# Reading a nanobody interface on the enterocin A immunity protein

A tryptophan sits on a helix near the C-terminus of our target, the enterocin A immunity protein, offering a broad ring amid charged and polar neighbours. What should a nanobody place around it? Every structure and binding outcome here is computed rather than measured.

Target sequence: MKDIKILKTQYQILLDNLIHYGDKSNIPQIQTIKYILNLLDSNPDMTQIKTMNESLYPPRGGLGEFYVWDDDYDKRIDLNEPIDKAKSITWEILMKD

Starting nanobody: QVQLVESGGGLVQAGGSLRLSCAASGFTFSKSMMWWYRQAPGKEREWVAAINSGGTILWYADSVKGRFTISRDNAKNTVYLQMNSLKPEDTAVYYCNVKKFGAFSPSDEYWGQGTQVTVSA

Backbone model:
């Protein structure tokens, strides 16, 4: 299904950036995304994936506060654009009926 | 358009209880996470509680854990905040909030008008 392929791509982008730029506080999100990717490969329960996606965004910390800082404004935009898109795209797909 | 209408506020003595409601319309409520915030006079708005779309994940600020319970009824498009053991420091305007598309743009975030809660000593 096209949505599953898109979800896999976007979660991989999030995972790669969390591993590269994140810290120990992001380990729960890394583990959850790895589990989501495994589910998408073999036996996707979209209700379960939606719930797991929501757990990535606690009111404090998590993906909602994950941001890559750079003193150069243009570079900061470039670094965060794929992260912000991946957050938005995964959320939009999982919000669909 | 997105509308959030809080109700259930009022004046209550310390140790008392109130139940707030937030009626939602203009979006797919059952697919949205919902938040409660509050703002006391002269202070910044602060987060109180949150609930995922299915009601299976609940989050609370440390200051309200054990006293407040967030819940939702997706058939009624309503989120609730049960407030027990109220303290004078809980006095604030309480707002419900929804963030569309993961809450990373101010244009994707919506607020109600709020409901006043006043806790007297």
């Amino acid at each position: 299904m096209k949505d599953i392929k898109i979800l896999k791509t976007q979660y991989q982008i999030l995972l790669d950036n969390l591993i590269h730029y994140g810290d120990k506080s992001n380990i729960p999100q890394i583990q959850t995304i790895k589990y989501i990717l495994n589910l998408l490969d073999s036996n996707p329960d979209m209700t379960q994936i939606k719930t797991m996606n929501e757990s990535l965004y606690p009111p404090r910390g998590g993906l909602g506060e994950f941001y890559v800082w750079d003193d150069d404004y243009d570079k900061r935009i470039d670094l965060n654009e794929p992260i912000d898109k991946a957050k938005s795209i995964t959320w939009e797909i999982l919000m669909k009926d | 358009q997105v509308q959030l209408v809080e109700s259930g506020g009022g004046l209550v003595q310390a140790g008392g209880s109130l139940r707030l409601s937030c009626a939602a319309s203009g979006f797919t409520f059952s697919k949205s996470m919902m938040w409660w915030y509050r703002q006391a006079p002269g202070k910044e708005r602060e987060w109180v509680a949150a609930i995922n779309s299915g009601g299976t994940i609940l989050w609370y600020a440390d200051s309200v854990k054990g006293r407040f319970t967030i819940s939702r009824d997706n058939a009624k498009n309503t989120v609730y905040l049960q407030m027990n053991s109220l303290k004078p420091e809980d006095t604030a305007v309480y707002y419900c909030n929804v963030k569309k598309f993961g809450a990373f743009s101010p244009s994707d975030e919506y607020w109600g008008q709020g409901t006043q809660v006043t806790v007297s000593a």

Numbering runs sequentially along each chain, without an antibody scheme, and all mutations are in the binder.

At the start, binder M33 lies against that tryptophan, target W91, and against target E54. Binder N52 and S53 hydrogen-bond to the same glutamate, while binder K31 forms a salt bridge with target D97. Binder W47 and W59 rest on target P59. Each mutant is built on, and compared with, the best design so far, the incumbent.

## 1. M33L + F101L

Problem: What's the effect of M33L + F101L on predicted binding?

Solution: Neutral, so the starting design stays. In CDR1, leucine keeps methionine's contacts with target E54 and W91. In CDR3, position 101 trades target E92 for W91. Exchanging these hydrophobic side chains seems to leave comparable packing.

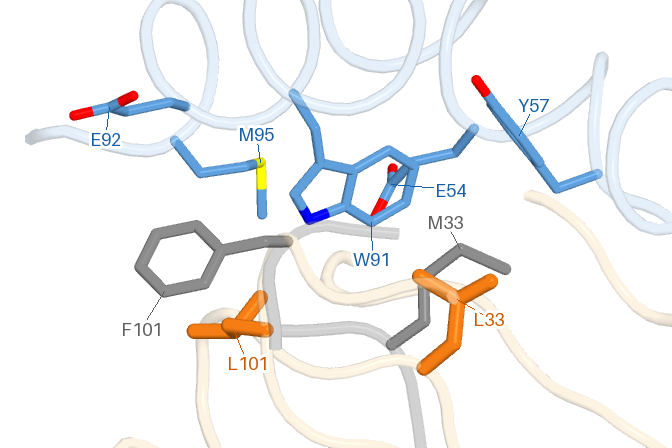
M33L + F101L near target E54, Y57, W91, E92 and M95, with old side chains gray, new ones orange and target residues blue. Each close-up shows one of several predicted models, with close polar atoms joined by dashes; a bond that most other predictions lack is treated as absent in the text.

## 2. F104I

Problem: With F104I, is modelled binding tightened or loosened?

Solution: Seemingly neither, and the incumbent stands. The CDR3 phenylalanine leans on target Y57, whereas isoleucine only grazes target D84. The ring's contact appears dispensable in this design.

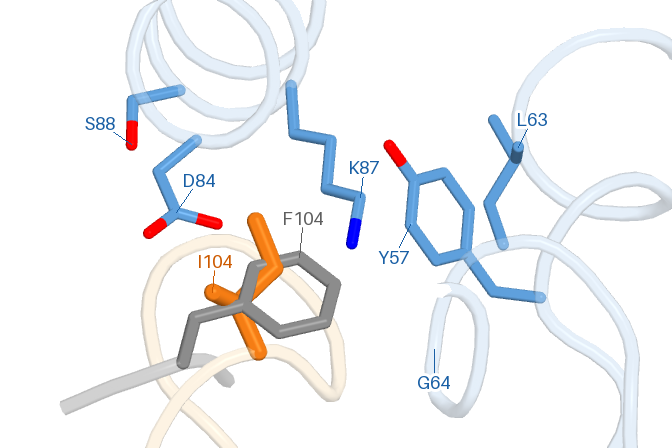
F104I among target Y57, D84, K87 and S88.

## 3. K31R + F104Y

Problem: Does K31R + F104Y damage binding?

Solution: It doesn't; predicted binding is stable, and neither mutation is kept. Arginine retains the salt bridge to target D97 and adds hydrogen bonds to the backbone of target M95 and K96. Tyrosine leaves target Y57 and merely brushes Y67 and D84. Gain and loss may cancel, or both may matter little.

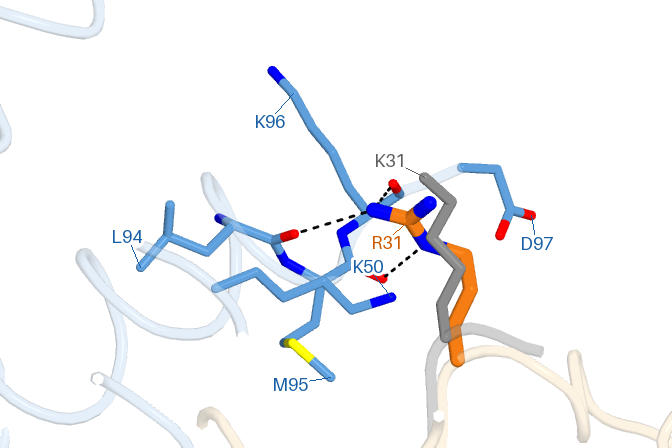
K31R beside target K50, M95, K96 and D97.

## 4. G54D + S105P

Problem: Is G54D + S105P deleterious to binding?

Solution: No; it is predicted to be advantageous, and this mutant becomes the incumbent. Neither original residue has a steady contact. The new CDR2 aspartate sits near target E54, normally an unfavourable pairing, and the CDR3 proline skims target D84. Meanwhile, binder F104 gains packing on target S88 and W91. Proline may brace the loop, though neither mutation is tested alone.

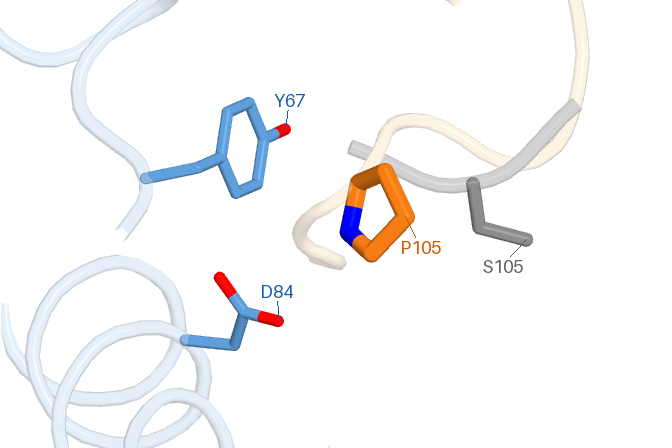
S105P near target Y67 and D84.

## 5. N52A + G102N

Problem: Does N52A + G102N raise, lower or preserve binding?

Solution: It lowers predicted binding sharply and is discarded. Alanine cannot make the side-chain hydrogen bond from N52, in CDR2, to target E54. Asparagine adds bulk where G102, in CDR3, lightly touches target S88 and W91. No reliable pose emerges, so blaming either change is an inference.

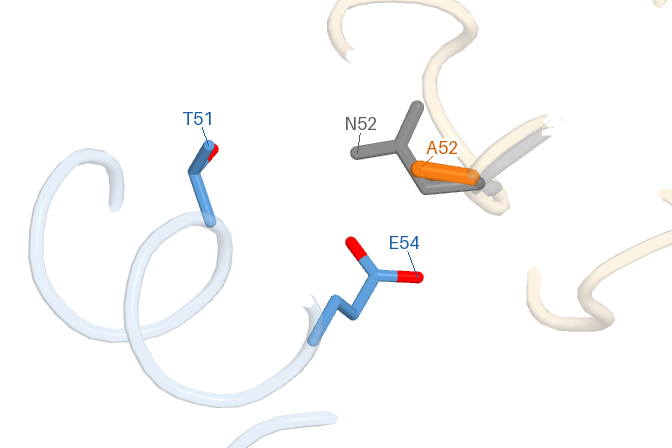
N52A laid onto the incumbent's pose, with target T51 and E54.

## 6. N52K + F104N

Problem: What's the effect of N52K + F104N on predicted binding?

Solution: Strongly negative, so the incumbent remains. Lysine could in principle pair with target E54, but may be too long for asparagine's place. F104N also removes a ring that lies against target Y57, K87, S88 and W91. The mutant cannot be placed with confidence, leaving its contacts unknown.

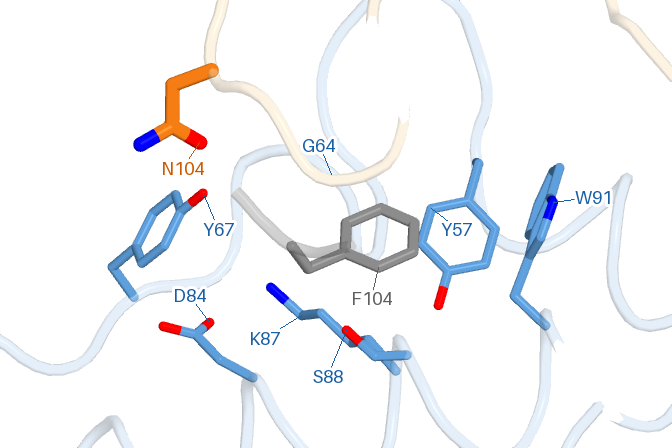
F104N laid onto the incumbent's pose, amid target Y57, K87, S88 and W91.

## 7. F101Y + F104L

Problem: With F101Y + F104L, is binding tightened or loosened?

Solution: Loosened, by the look of the prediction, and both are dropped. Tyrosine hardly reaches target W91, against which F101 packs. Leucine keeps target Y57, K87 and W91 but loses the packing and backbone hydrogen bond to S88. Either thinning of the CDR3 contacts could be responsible.

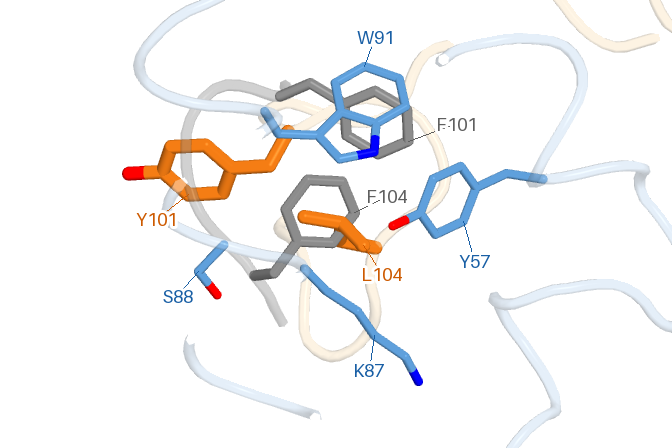
F101Y + F104L with target Y57, K87, S88 and W91, the old binder laid onto the new pose.

## 8. N52G + F104R

Problem: Does N52G + F104R damage binding?

Solution: It does; predicted binding suffers badly, and the incumbent holds. Glycine removes the amide that bonds to target E54, while arginine brings a charge to the ring's place by target Y57, K87 and W91. Both are plausible costs, but there is no trustworthy pose to examine.

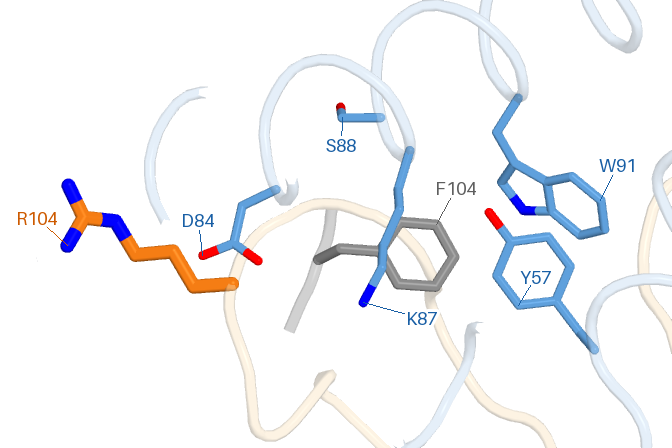
F104R with target Y57, D84, K87, S88 and W91.

## 9. K100D + F101M

Problem: Is K100D + F101M deleterious to binding?

Solution: No; it is advantageous as modelled, and both mutations carry forward. Methionine reaches target Y57 as well as the W91 that phenylalanine contacts, while binder F104 gives up W91. A flexible chain may fit these rings better. Position 100 has no steady target contact before or after, yet its charge reversal could contribute indirectly.

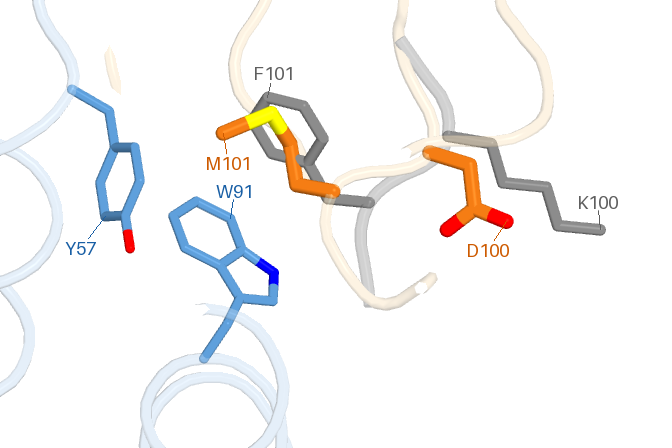
K100D + F101M with target Y57 and W91.

## 10. N52I

Problem: Does N52I raise, lower or preserve binding?

Solution: It lowers predicted binding greatly and is rejected. Here position 52 changes alone, and the complex loses any dependable pose. Isoleucine is roughly asparagine's size but is branched near the backbone and cannot hydrogen-bond through its side chain to target E54. A need for this short amide would fit the alanine, lysine and glycine mutants too.

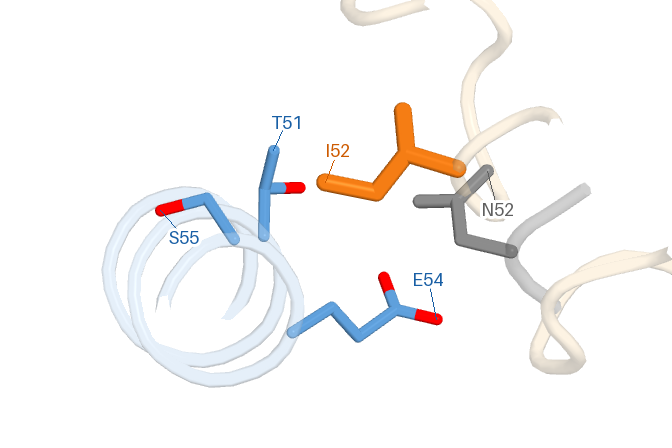
N52I beside target T51, E54 and S55.

## 11. K31R + F104V

Problem: What's the effect of K31R + F104V on predicted binding?

Solution: Negative, so the incumbent stays. Arginine spreads over target M95, K96 and D97, but a hydrogen bond to the D97 backbone replaces the salt bridge. Valine gives up phenylalanine's packing on target D84 and only grazes K85 and S88. Either loss may account for the decline.

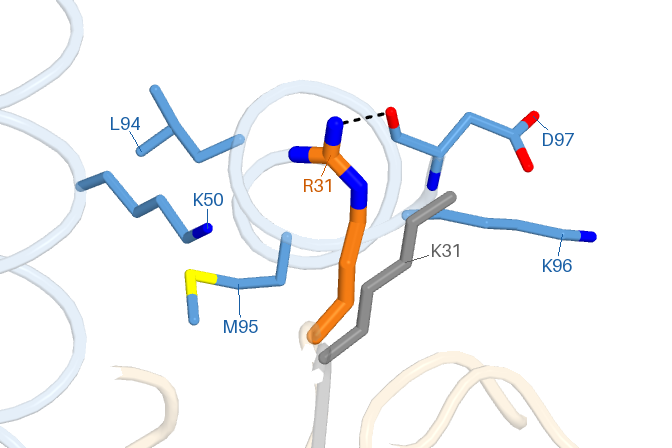
K31R with target K50, L94, M95, K96 and D97.

## 12. I57L + M101A

Problem: With I57L + M101A, is binding tightened or loosened?

Solution: Much loosened, according to the prediction, and neither is kept. Leucine reshapes the CDR2 side chain resting on target T51, E54 and S55. Alanine removes methionine's reach to target Y57 and W91. Disturbing both patches may be too much, although the pose is too uncertain to show it.

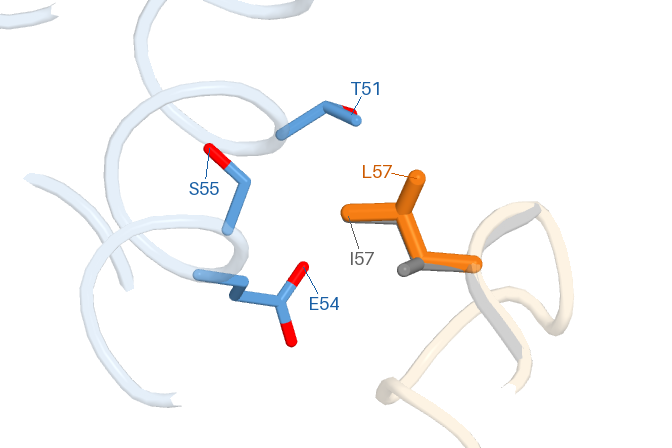
I57L laid onto the incumbent's pose, with target T51, E54 and S55.

## 13. A103N + D108T

Problem: Does A103N + D108T damage binding?

Solution: It doesn't; predicted binding improves, giving a new incumbent. In CDR3, position 103 brushes target S88 before and after, and position 108 makes no steady contact in either form. Binder P105 now settles against target D84, but the mutated residues' own contacts do not explain the gain.

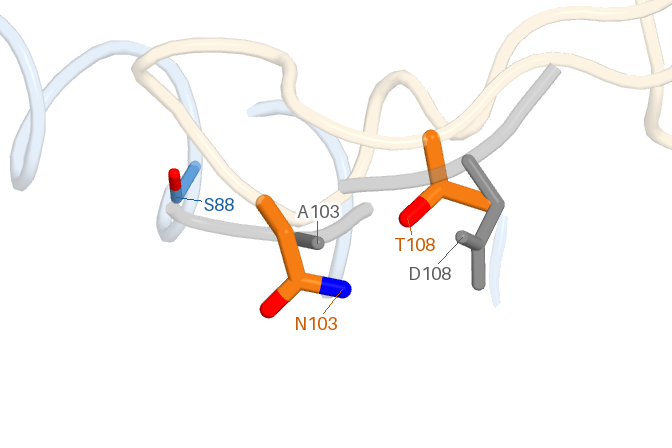
A103N + D108T with target S88.

## 14. G102R

Problem: Is G102R deleterious to binding?

Solution: No; it is computed to be advantageous and joins the incumbent. Glycine scarcely meets target S88, W91 and E92, whereas arginine lies along W91, E92 and M95. Binder K31 also gains a hydrogen bond to the backbone of target M95 and a salt bridge to D97. Arginine's long chain probably helps by covering surface; it forms no salt bridge with target E92.

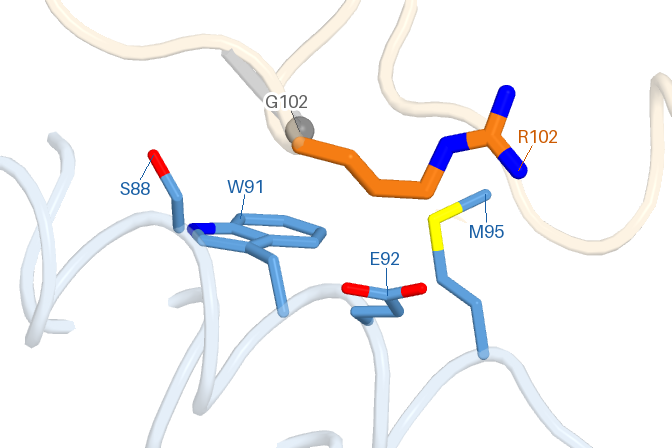
G102R among target S88, W91, E92 and M95.

## 15. I57P + P105F

Problem: Does I57P + P105F raise, lower or preserve binding?

Solution: It lowers predicted binding steeply, and the incumbent stands. Proline may distort the backbone where I57 meets target T51 and S55. Phenylalanine replaces a compact, rigid residue against target D84. With no credible pose, both explanations remain conjecture.

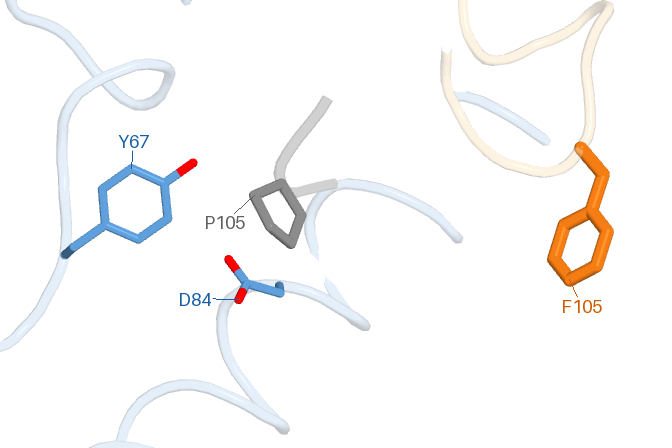
P105F laid onto the incumbent's pose, near target Y67 and D84.

## 16. T56D

Problem: What's the effect of T56D on predicted binding?

Solution: Negative, so threonine stays. Either residue at this CDR2 position only skims target T51. Binder D54 even exchanges its closeness to target E54 for a salt bridge with target K50, so the contacts leave the decline unexplained.

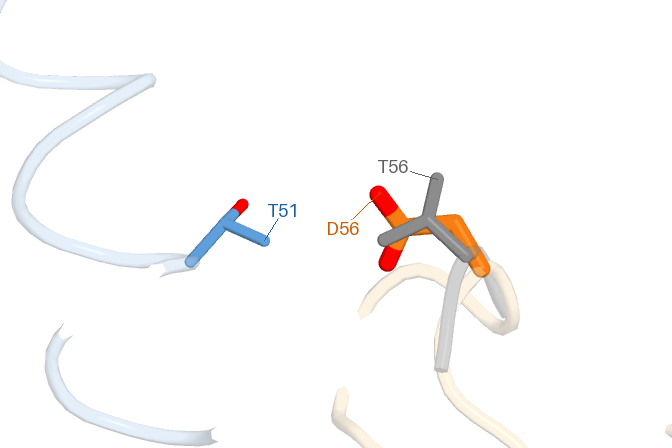
T56D beside target T51.

## What the target asks of a binder

The best design is mutant 14, carrying G54D + K100D + F101M + G102R + A103N + S105P + D108T. Its predicted binding is far better than the starting design's, and its interface is confidently modelled.

Final sequence: QVQLVESGGGLVQAGGSLRLSCAASGFTFSKSMMWWYRQAPGKEREWVAAINSDGTILWYADSVKGRFTISRDNAKNTVYLQMNSLKPEDTAVYYCNVKDMRNFPPSTEYWGQGTQVTVSA

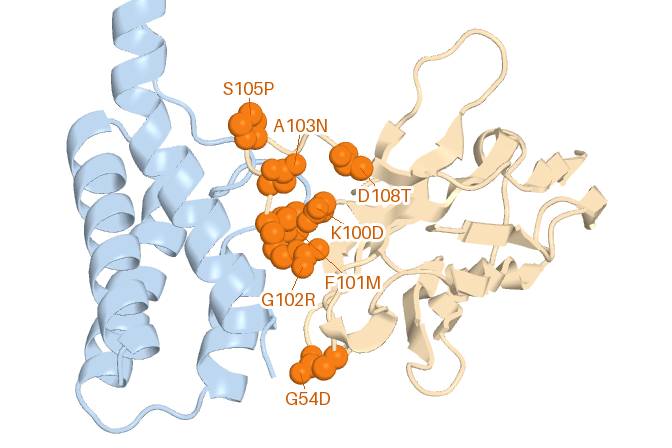
The final complex, with the target pale blue, the binder pale orange and side chains that differ from the start as orange spheres.

The predictions favor short hydrogen-bond donors facing target E54, supplied by binder N52 and S53. Around them they favor hydrophobic packing: binder I57 on target T51 and S55, binder M33 on target W91, and binder W35, W47 and W59 around target P59. At the edge, binder K31 supplies a positive charge for target D97.

In CDR3, they favor long, flexible side chains over target W91, namely M101 and R102, although only the arginine's benefit is isolated. Binder F104 and P105 extend the packing to target D84. F104 tolerates isoleucine or tyrosine early on, but every later mutant replacing it fares worse, always with a second mutation.

Above all, the predictions advise against replacing N52. They also disfavor aspartate at binder position 56 and, on the weaker evidence of paired mutations, altering I57 or P105 or trimming M101 to alanine.